# Side-chain substitutions in a nanobody against an Alteromonas carrier domain-containing protein

Target sequence, possibly one domain of the full protein: MSLSHITQFIVEYIEENTSEAAPSIDATTEFATSGILDSFAILNLIITLESEFEIKFSIDELSDESIRTVGPLAKLVHAKRGDS

Starting nanobody (VHH) sequence: QVQLVESGGGLVQAGGSLRLSCGASGTDLSKAFNGWYRQASGKQRELVASISKRGRIIYADSVKGRFTISRDNAKNTVYLQMNSLKPEDTAVYYCKALDFYPYYTEKYWGQGTQVTVSS

Modelled complex:
Amino acid sequence: MSLSHITQFIVEYIEENTSEAAPSIDATTEFATSGILDSFAILNLIITLESEFEIKFSIDELSDESIRTVGPLAKLVHAKRGDS
Amino acid sequence: QVQLVESGGGLVQAGGSLRLSCGASGTDLSKAFNGWYRQASGKQRELVASISKRGRIIYADSVKGRFTISRDNAKNTVYLQMNSLKPEDTAVYYCKALDFYPYYTEKYWGQGTQVTVSS
Repeated sequence: MSLSHITQFIVEYIEENTSEAAPSIDATTEFATSGILDSFAILNLIITLESEFEIKFSIDELSDESIRTVGPLAKLVHAKRGDS
Repeated sequence: QVQLVESGGGLVQAGGSLRLSCGASGTDLSKAFNGWYRQASGKQRELVASISKRGRIIYADSVKGRFTISRDNAKNTVYLQMNSLKPEDTAVYYCKALDFYPYYTEKYWGQGTQVTVSS
């Protein structure tokens, strides 16, 4: 499972669940404190990633502020799946 | 009731081509994240190709340049054109649709179609 697929999956999720009309979402997008996703949408993103990519996030990983940005989150998911 | 139905699988010689179709009822594929996945005997299901609601396409490295995903919104159908088939492409191929919502994601799978590539 490639990093680009995981990144696109997260981008698509955000585009479908943001309150903003026609947002520009990419790997640099910070989606939490910006207000792009509310707390329920962020929780569902985590659950969706765990189900889709068959991974489990630890409490320490979820506490990390960096994973509230698309790119770092995608990298974490990719790392938990192991090398391609 | 959402149904995804795959067709077009079969037995083909290495180097050959097949076209898989996934017809949908009960959901609008133009508004979903769509993908083709495959599962070889004894292996985990893997992504082959995906097409987003907005038309963004991704391929697994192992099929890039040989397979093409497309969607016909008028027919509510997603296709996988498979060219230059290899024995390692042998698997059951599944169509998938995802609908994202703020607090849940609905996921639909087809029943699968067998593709067998002989050497």

The site is mostly helical. It includes the target stretch from Ser4 to Asn17, which mixes aromatic and acidic side chains, and a second stretch from Phe40 to Glu52. The nanobody meets it with all three complementarity-determining regions (CDRs) and some framework residues.

All structures and binding outcomes here come from computation, with no experimental measurement behind them. Numbering is sequential along each chain and follows no antibody scheme. Each round makes substitutions in the best nanobody so far, called the reference, and compares the variant with it.

## Round 1

Valine in place of Ile58 (CDR2), arginine in place of Asp99 and glycine in place of Tyr101 (both CDR3) together raise predicted affinity. The variant becomes the reference.

Val58 keeps isoleucine's packing against target His5 and Gln8 and adds Ser4, while binder Ser50 gains a hydrogen bond to target His5. Gly101 retains the backbone hydrogen bond to target Asn44, which evidently needs no tyrosine ring. Position 99 makes no stable contact before or after, although its charge reversal may suit this acidic target. The individual contributions cannot be separated.

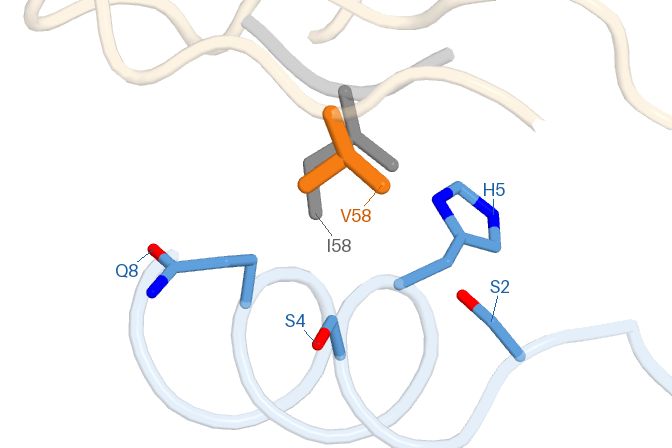
Valine in place of Ile58 near target Ser4, His5 and Gln8, with the old side chain gray, the new one orange and target residues blue. These views use one predicted model apiece and draw its polar contacts as dashes; a bond that most other predictions lack is treated as absent in the text.

## Round 2

With tyrosine in place of Ser52 (CDR2) and arginine in place of Phe100 (CDR3), the modelled complex seems far more loosely bound. The reference stands.

Binder Ser52 lies against target Glu12, and Phe100 packs against target Phe9, Glu12, Tyr13 and Glu16. The variant has no reliable binding mode. Tyrosine may crowd the first position, and arginine may poorly replace a ring among aromatic neighbours; either could be responsible.

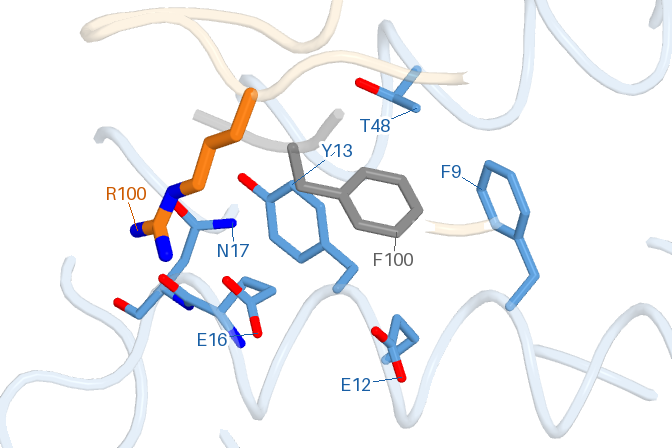
Arginine in place of Phe100, overlaid on the reference pose near target Phe9, Glu12, Tyr13 and Glu16.

## Round 3

Incorporating arginine in place of Gly101 and methionine in place of Tyr104, both in CDR3, is expected to leave affinity about the same. Neither is retained.

Arg101 gives up the backbone hydrogen bond and only grazes target Asn17 and Asn44. Met104, like the tyrosine, hardly reaches target Asn44. Binder Arg56 gains a backbone hydrogen bond to target Gln8, which may offset the loss.

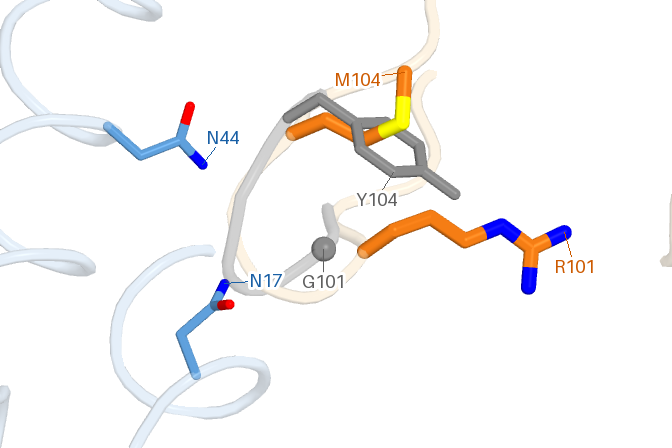
Arginine in place of Gly101 and methionine in place of Tyr104, with target Asn17 and Asn44.

## Round 4

Predicted affinity after introducing arginine in place of Lys53 (CDR2) and asparagine in place of Phe100 is greatly reduced. Both are discarded.

Binder Lys53 forms a salt bridge with target Glu16 and a backbone hydrogen bond to target Glu12. Arginine preserves its charge, whereas small, polar asparagine cannot reproduce the packing of Phe100. The latter is thus the likelier cause, but the variant's placement is too uncertain to tell.

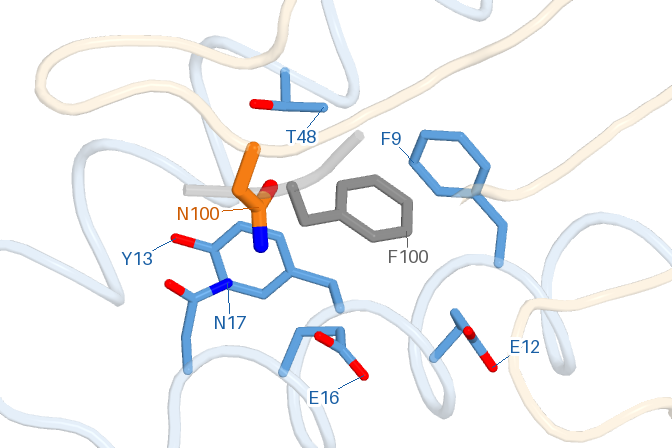
Asparagine in place of Phe100, overlaid on the reference pose near target Phe9, Glu12, Tyr13 and Glu16.

## Round 5

Leucine in place of Lys96, at the base of CDR3, appears unfavorable to binding in the model. Lysine stays.

The salt bridge from Lys96 to target Glu52 gives way to a marginal contact, and binder Lys107 loses its hydrogen bond to target Ser51. This single substitution suggests that a positive charge helps secure this edge of the site, since leucine offers the carboxylate no partner.

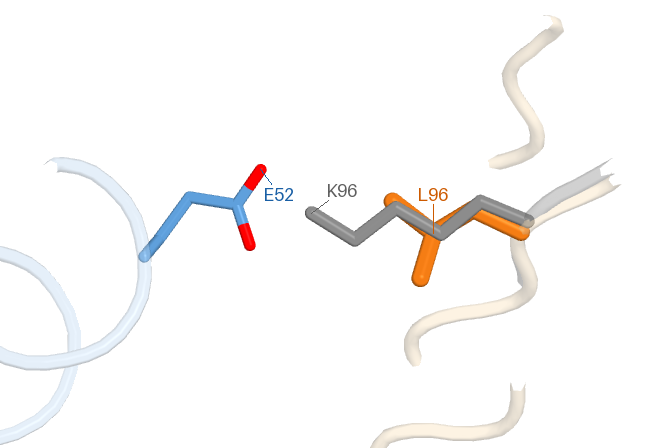
Leucine in place of Lys96, beside target Glu52.

## Round 6

Aspartate in place of Phe100 and asparagine in place of Pro102 (CDR3) sharply lower predicted affinity. The reference is unchanged.

No dependable pose emerges. Aspartate removes the ring and would bring negative charge close to target Glu12 and Glu16, a plausible source of repulsion. Binder Pro102 only brushes the target, including Tyr13, Asn17 and Phe40, but replacing it could also alter the loop's shape.

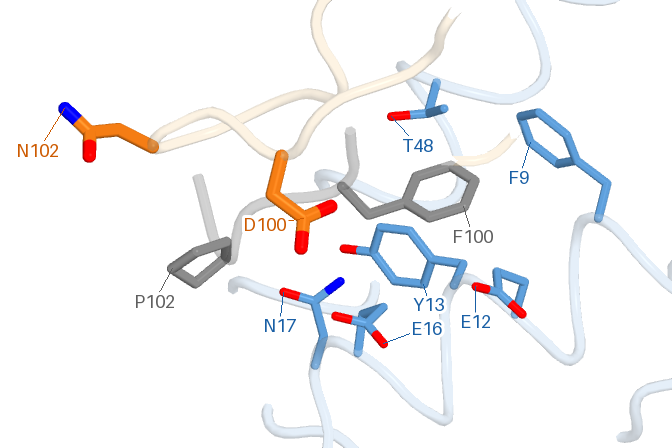
Aspartate in place of Phe100 and asparagine in place of Pro102, overlaid on the reference pose near target Phe9, Glu12, Tyr13 and Glu16.

## Round 7

With serine in place of Arg56 (CDR2) and tyrosine in place of Phe100, the computed complex seems more loosely bound. Neither is carried forward.

Ser56 hydrogen-bonds to target Gln8 and Glu12 but forfeits arginine's salt bridges to Glu12 and Glu15. Tyr100 still packs against target Phe9 and Tyr13, but exchanges Glu12 and Glu16 for Thr48. Binder Phe33 (CDR1) loses target Gln8 and Glu12, and binder Lys53 loses its backbone hydrogen bond. New CDR3 contacts with target Asp38 and Glu52 apparently do not compensate.

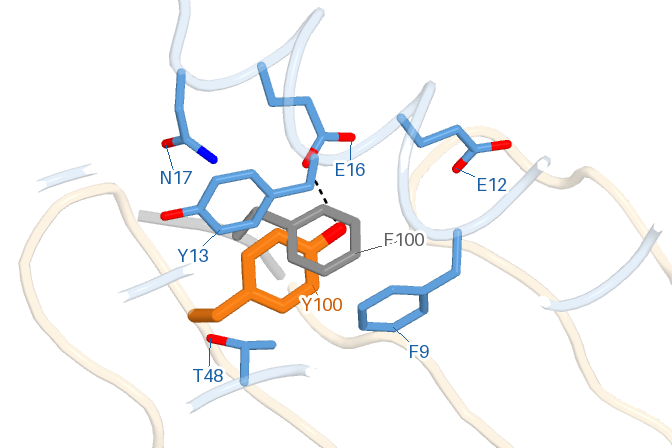
Tyrosine in place of Phe100, with target Phe9, Glu12, Tyr13, Glu16 and Thr48.

## Round 8

Incorporating glutamine in place of Tyr104 is predicted to make little difference to affinity. The reference keeps tyrosine.

Both side chains make only slight contact with target Asn44. Together with round 3, this suggests that the ring contributes little to the interface.

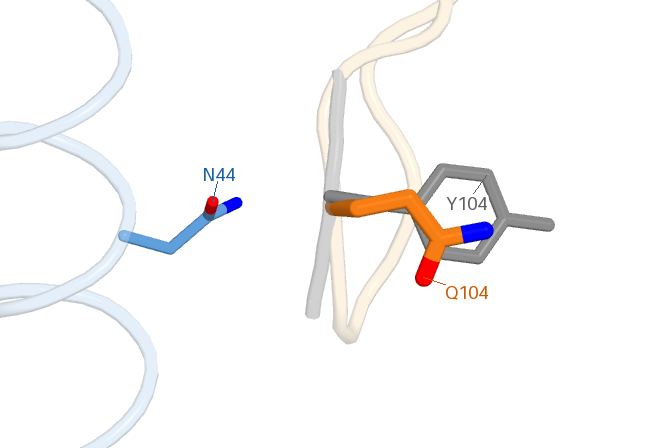
Glutamine in place of Tyr104, near target Asn44.

## Round 9

Expected affinity with tryptophan in place of Phe33, phenylalanine in place of Lys96 and leucine in place of Tyr103 (CDR3) is reduced. All three are set aside.

In the reference, Phe33 packs against target His5, Gln8, Phe9 and Glu12, Lys96 pairs with target Glu52, and Tyr103 rests on target Phe40. The variant cannot be placed with confidence. Losing the lysine's charge probably contributes, as in round 5, but the other substitutions may also matter.

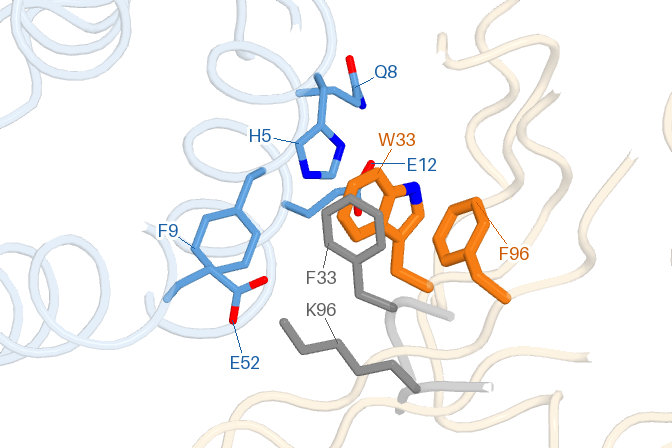
Tryptophan in place of Phe33 and phenylalanine in place of Lys96, with target His5, Gln8, Phe9, Glu12 and Glu52.

## Round 10

Tryptophan in place of Phe33, combined with threonine in place of Arg56, is predicted to be unfavorable to binding. The reference stands.

Trp33 retains only target His5 among phenylalanine's partners, so the larger ring may fit poorly. Thr56 still packs against target Gln8 but forms no salt bridges. Binder Ser50 loses its hydrogen bond to target His5, while binder Leu98 gains packing against target Glu52. Either substitution could explain the decline.

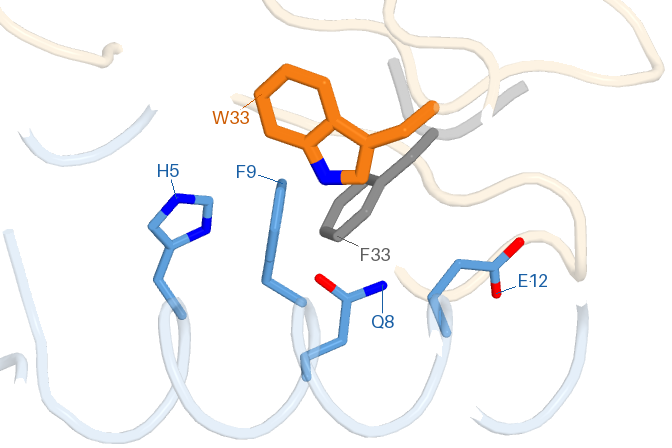
Tryptophan in place of Phe33, with target His5, Gln8, Phe9 and Glu12.

## Round 11

Serine in place of Lys53 raises predicted affinity, and the variant becomes the reference.

Ser53 keeps the backbone hydrogen bond to target Glu12 and adds another through its hydroxyl. Lysine's packing and salt bridge with target Glu16 disappear, as does the bridge from binder Arg56 to target Glu12. A short hydrogen-bonding side chain may be worth more here than a flexible charged one, even against an acidic surface.

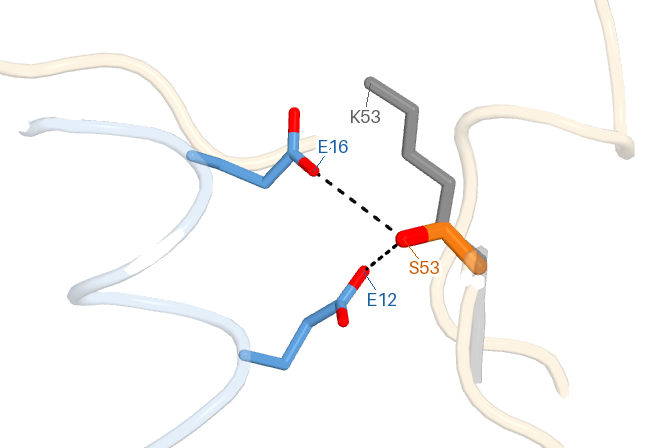
Serine in place of Lys53, with target Glu12 and Glu16.

## Round 12

With proline in place of Gly101 and leucine in place of Glu106 (CDR3), the modelled complex seems more tightly bound. Both enter the reference.

Pro101 loses the backbone hydrogen bond to target Asn44 and only skims target Asn17. However, binder Phe100 gains a backbone hydrogen bond to target Asn17, and binder Tyr103 a hydrogen bond to target Asp38. Position 106 has no persistent contact in either form. Proline may stiffen the loop usefully, and removing glutamate may ease long-range repulsion, but neither effect is isolated.

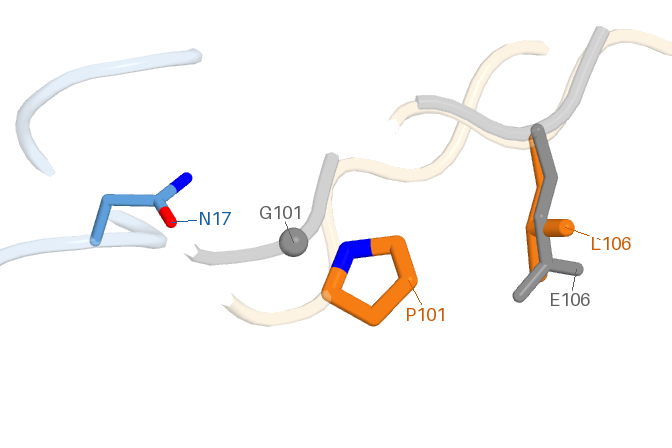
Proline in place of Gly101 and leucine in place of Glu106, with target Asn17.

## Round 13

Incorporating proline in place of Phe33 is expected to reduce affinity greatly. Phenylalanine stays.

Pro33 packs only against target Glu12, abandoning His5, Gln8 and Phe9. Binder Ser50 switches its hydrogen bond from target His5 to Gln8, binder Arg56 loses its packing against Gln8, and binder Phe100 loses its bond to target Asn17. The phenyl ring therefore appears to support the surrounding interface, although proline may also distort the backbone.

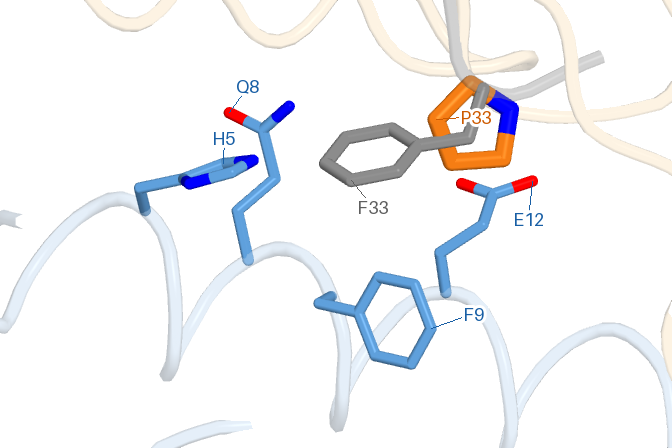
Proline in place of Phe33, with target His5, Gln8, Phe9 and Glu12.

## Round 14

Computed affinity after introducing asparagine in place of Phe33 and arginine in place of Tyr104 is much reduced. Neither is kept.

The model finds no convincing arrangement of the complex. Because Tyr104 scarcely meets target Asn44 and tolerates other replacements, the likelier cause is the loss of Phe33's broad packing around target His5 and Phe9.

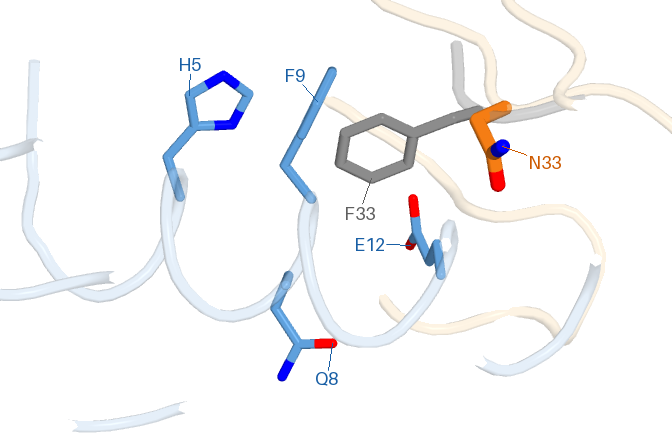
Asparagine in place of Phe33, with target His5, Gln8, Phe9 and Glu12.

## Round 15

Valine in place of Leu98 and lysine in place of Pro102, both in CDR3, appear favorable to binding in the model. This variant becomes the reference.

Val98 packs against target Phe9 as leucine does, and Lys102, like proline, only grazes target Asn17. Binder Phe100 loses its backbone hydrogen bond to that residue. These contacts do not explain the gain, though the added positive charge may help.

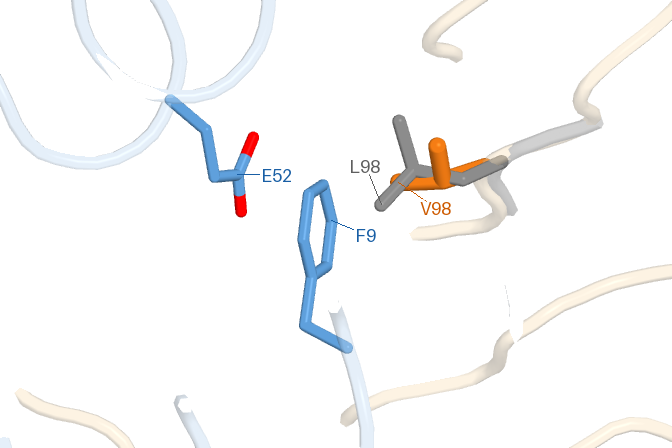
Valine in place of Leu98, with target Phe9 and Glu52.

## Round 16

Lysine in place of Ser52, asparagine in place of Tyr104 and isoleucine in place of Thr105 (CDR3) markedly lower predicted affinity. All are discarded.

The variant's pose is uncertain. Binder Ser52, now in only light contact with target Glu12, may lack room for lysine despite the complementary charge. Isoleucine lacks the hydroxyl through which Thr105 hydrogen-bonds to target Thr48. Position 104 is peripheral and a less likely cause.

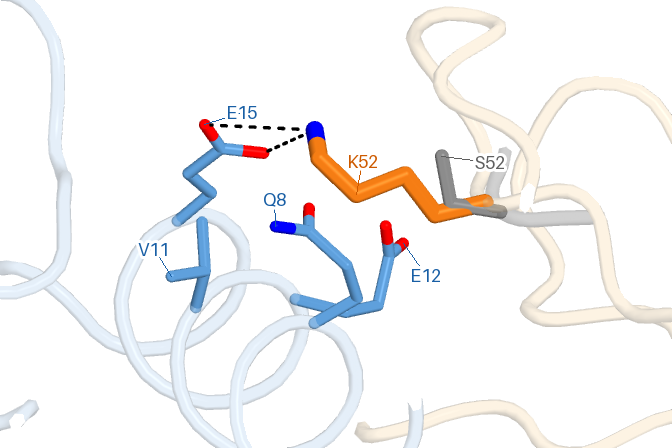
Lysine in place of Ser52, with target Gln8, Val11, Glu12 and Glu15.

## Round 17

With lysine in place of Phe100, the predicted complex seems far more loosely bound. The reference is retained.

This substitution alone leaves no trustworthy pose. Although target Glu12 and Glu16 are close, positive charge apparently cannot replace a ring packed against target Phe9 and Tyr13. The same loss could account for rounds 2, 4 and 6.

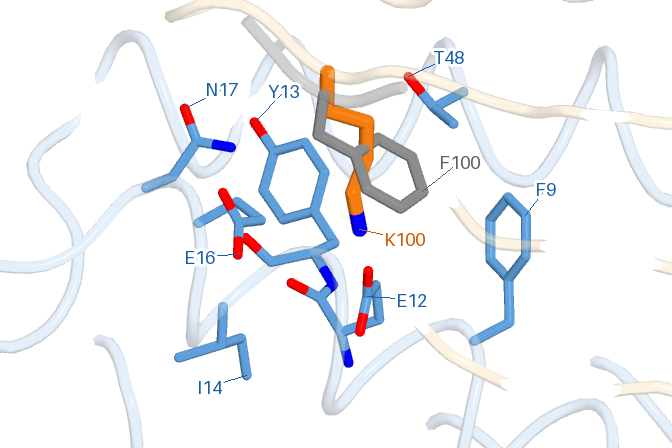
Lysine in place of Phe100, overlaid on the reference pose near target Phe9, Glu12, Tyr13 and Glu16.

## Round 18

Incorporating lysine in place of Arg54 (CDR2) is expected to leave affinity essentially unaltered. Arginine stays.

Both residues pack against target Glu15 and form a salt bridge with it, suggesting that either long, positive side chain serves.

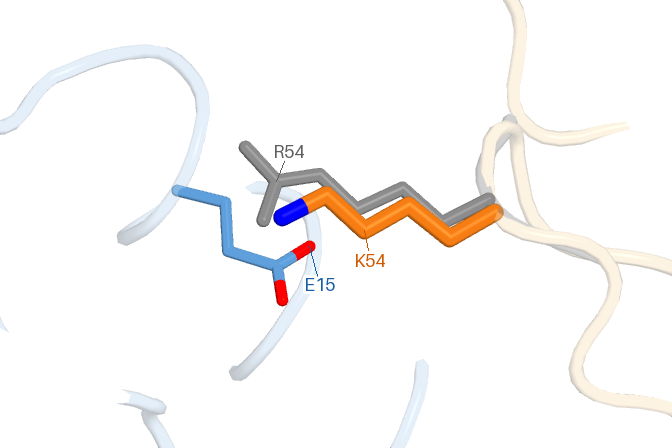
Lysine in place of Arg54, beside target Glu15.

## Final design and preferences of the site

The best design is the reference from round 15. It carries Ser53, Val58, Val98, Arg99, Pro101, Lys102 and Leu106, has a confidently modelled interface, and is predicted to bind far better than the starting nanobody.

Final sequence: QVQLVESGGGLVQAGGSLRLSCGASGTDLSKAFNGWYRQASGKQRELVASISSRGRIVYADSVKGRFTISRDNAKNTVYLQMNSLKPEDTAVYYCKAVRFPKYYTLKYWGQGTQVTVSS

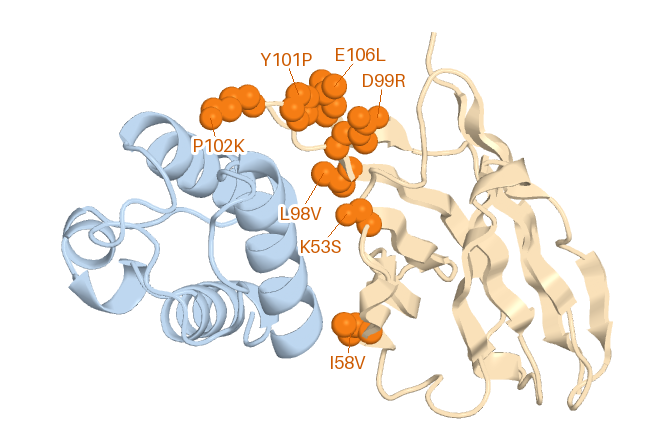
The final complex, with the target pale blue, the binder pale orange and side chains that differ from the start as orange spheres.

The predictions favor an aromatic core, with binder Phe33 against target His5, Gln8, Phe9 and Glu12, and binder Phe100 against target Phe9, Glu12, Tyr13 and Glu16. Valines at binder positions 58 and 98 provide compact packing alongside.

Around that core, they favor positive side chains at binder positions 54 and 56, facing target Glu15, and at 96, facing target Glu52. Binder position 53 prefers serine to lysine for bonding to target Glu12. The final model also has binder Tyr103 against target Asp38 and Phe40, and binder Thr105 hydrogen-bonded to target Thr48, though neither is tested alone. Binder position 104 appears permissive.

The predictions argue against replacing either core phenylalanine or removing the charge of binder Lys96. Less certainly, since these changes occur only in combination, they also disfavor enlarging binder Ser52, shortening Arg56, or using larger rings at positions 33 and 100.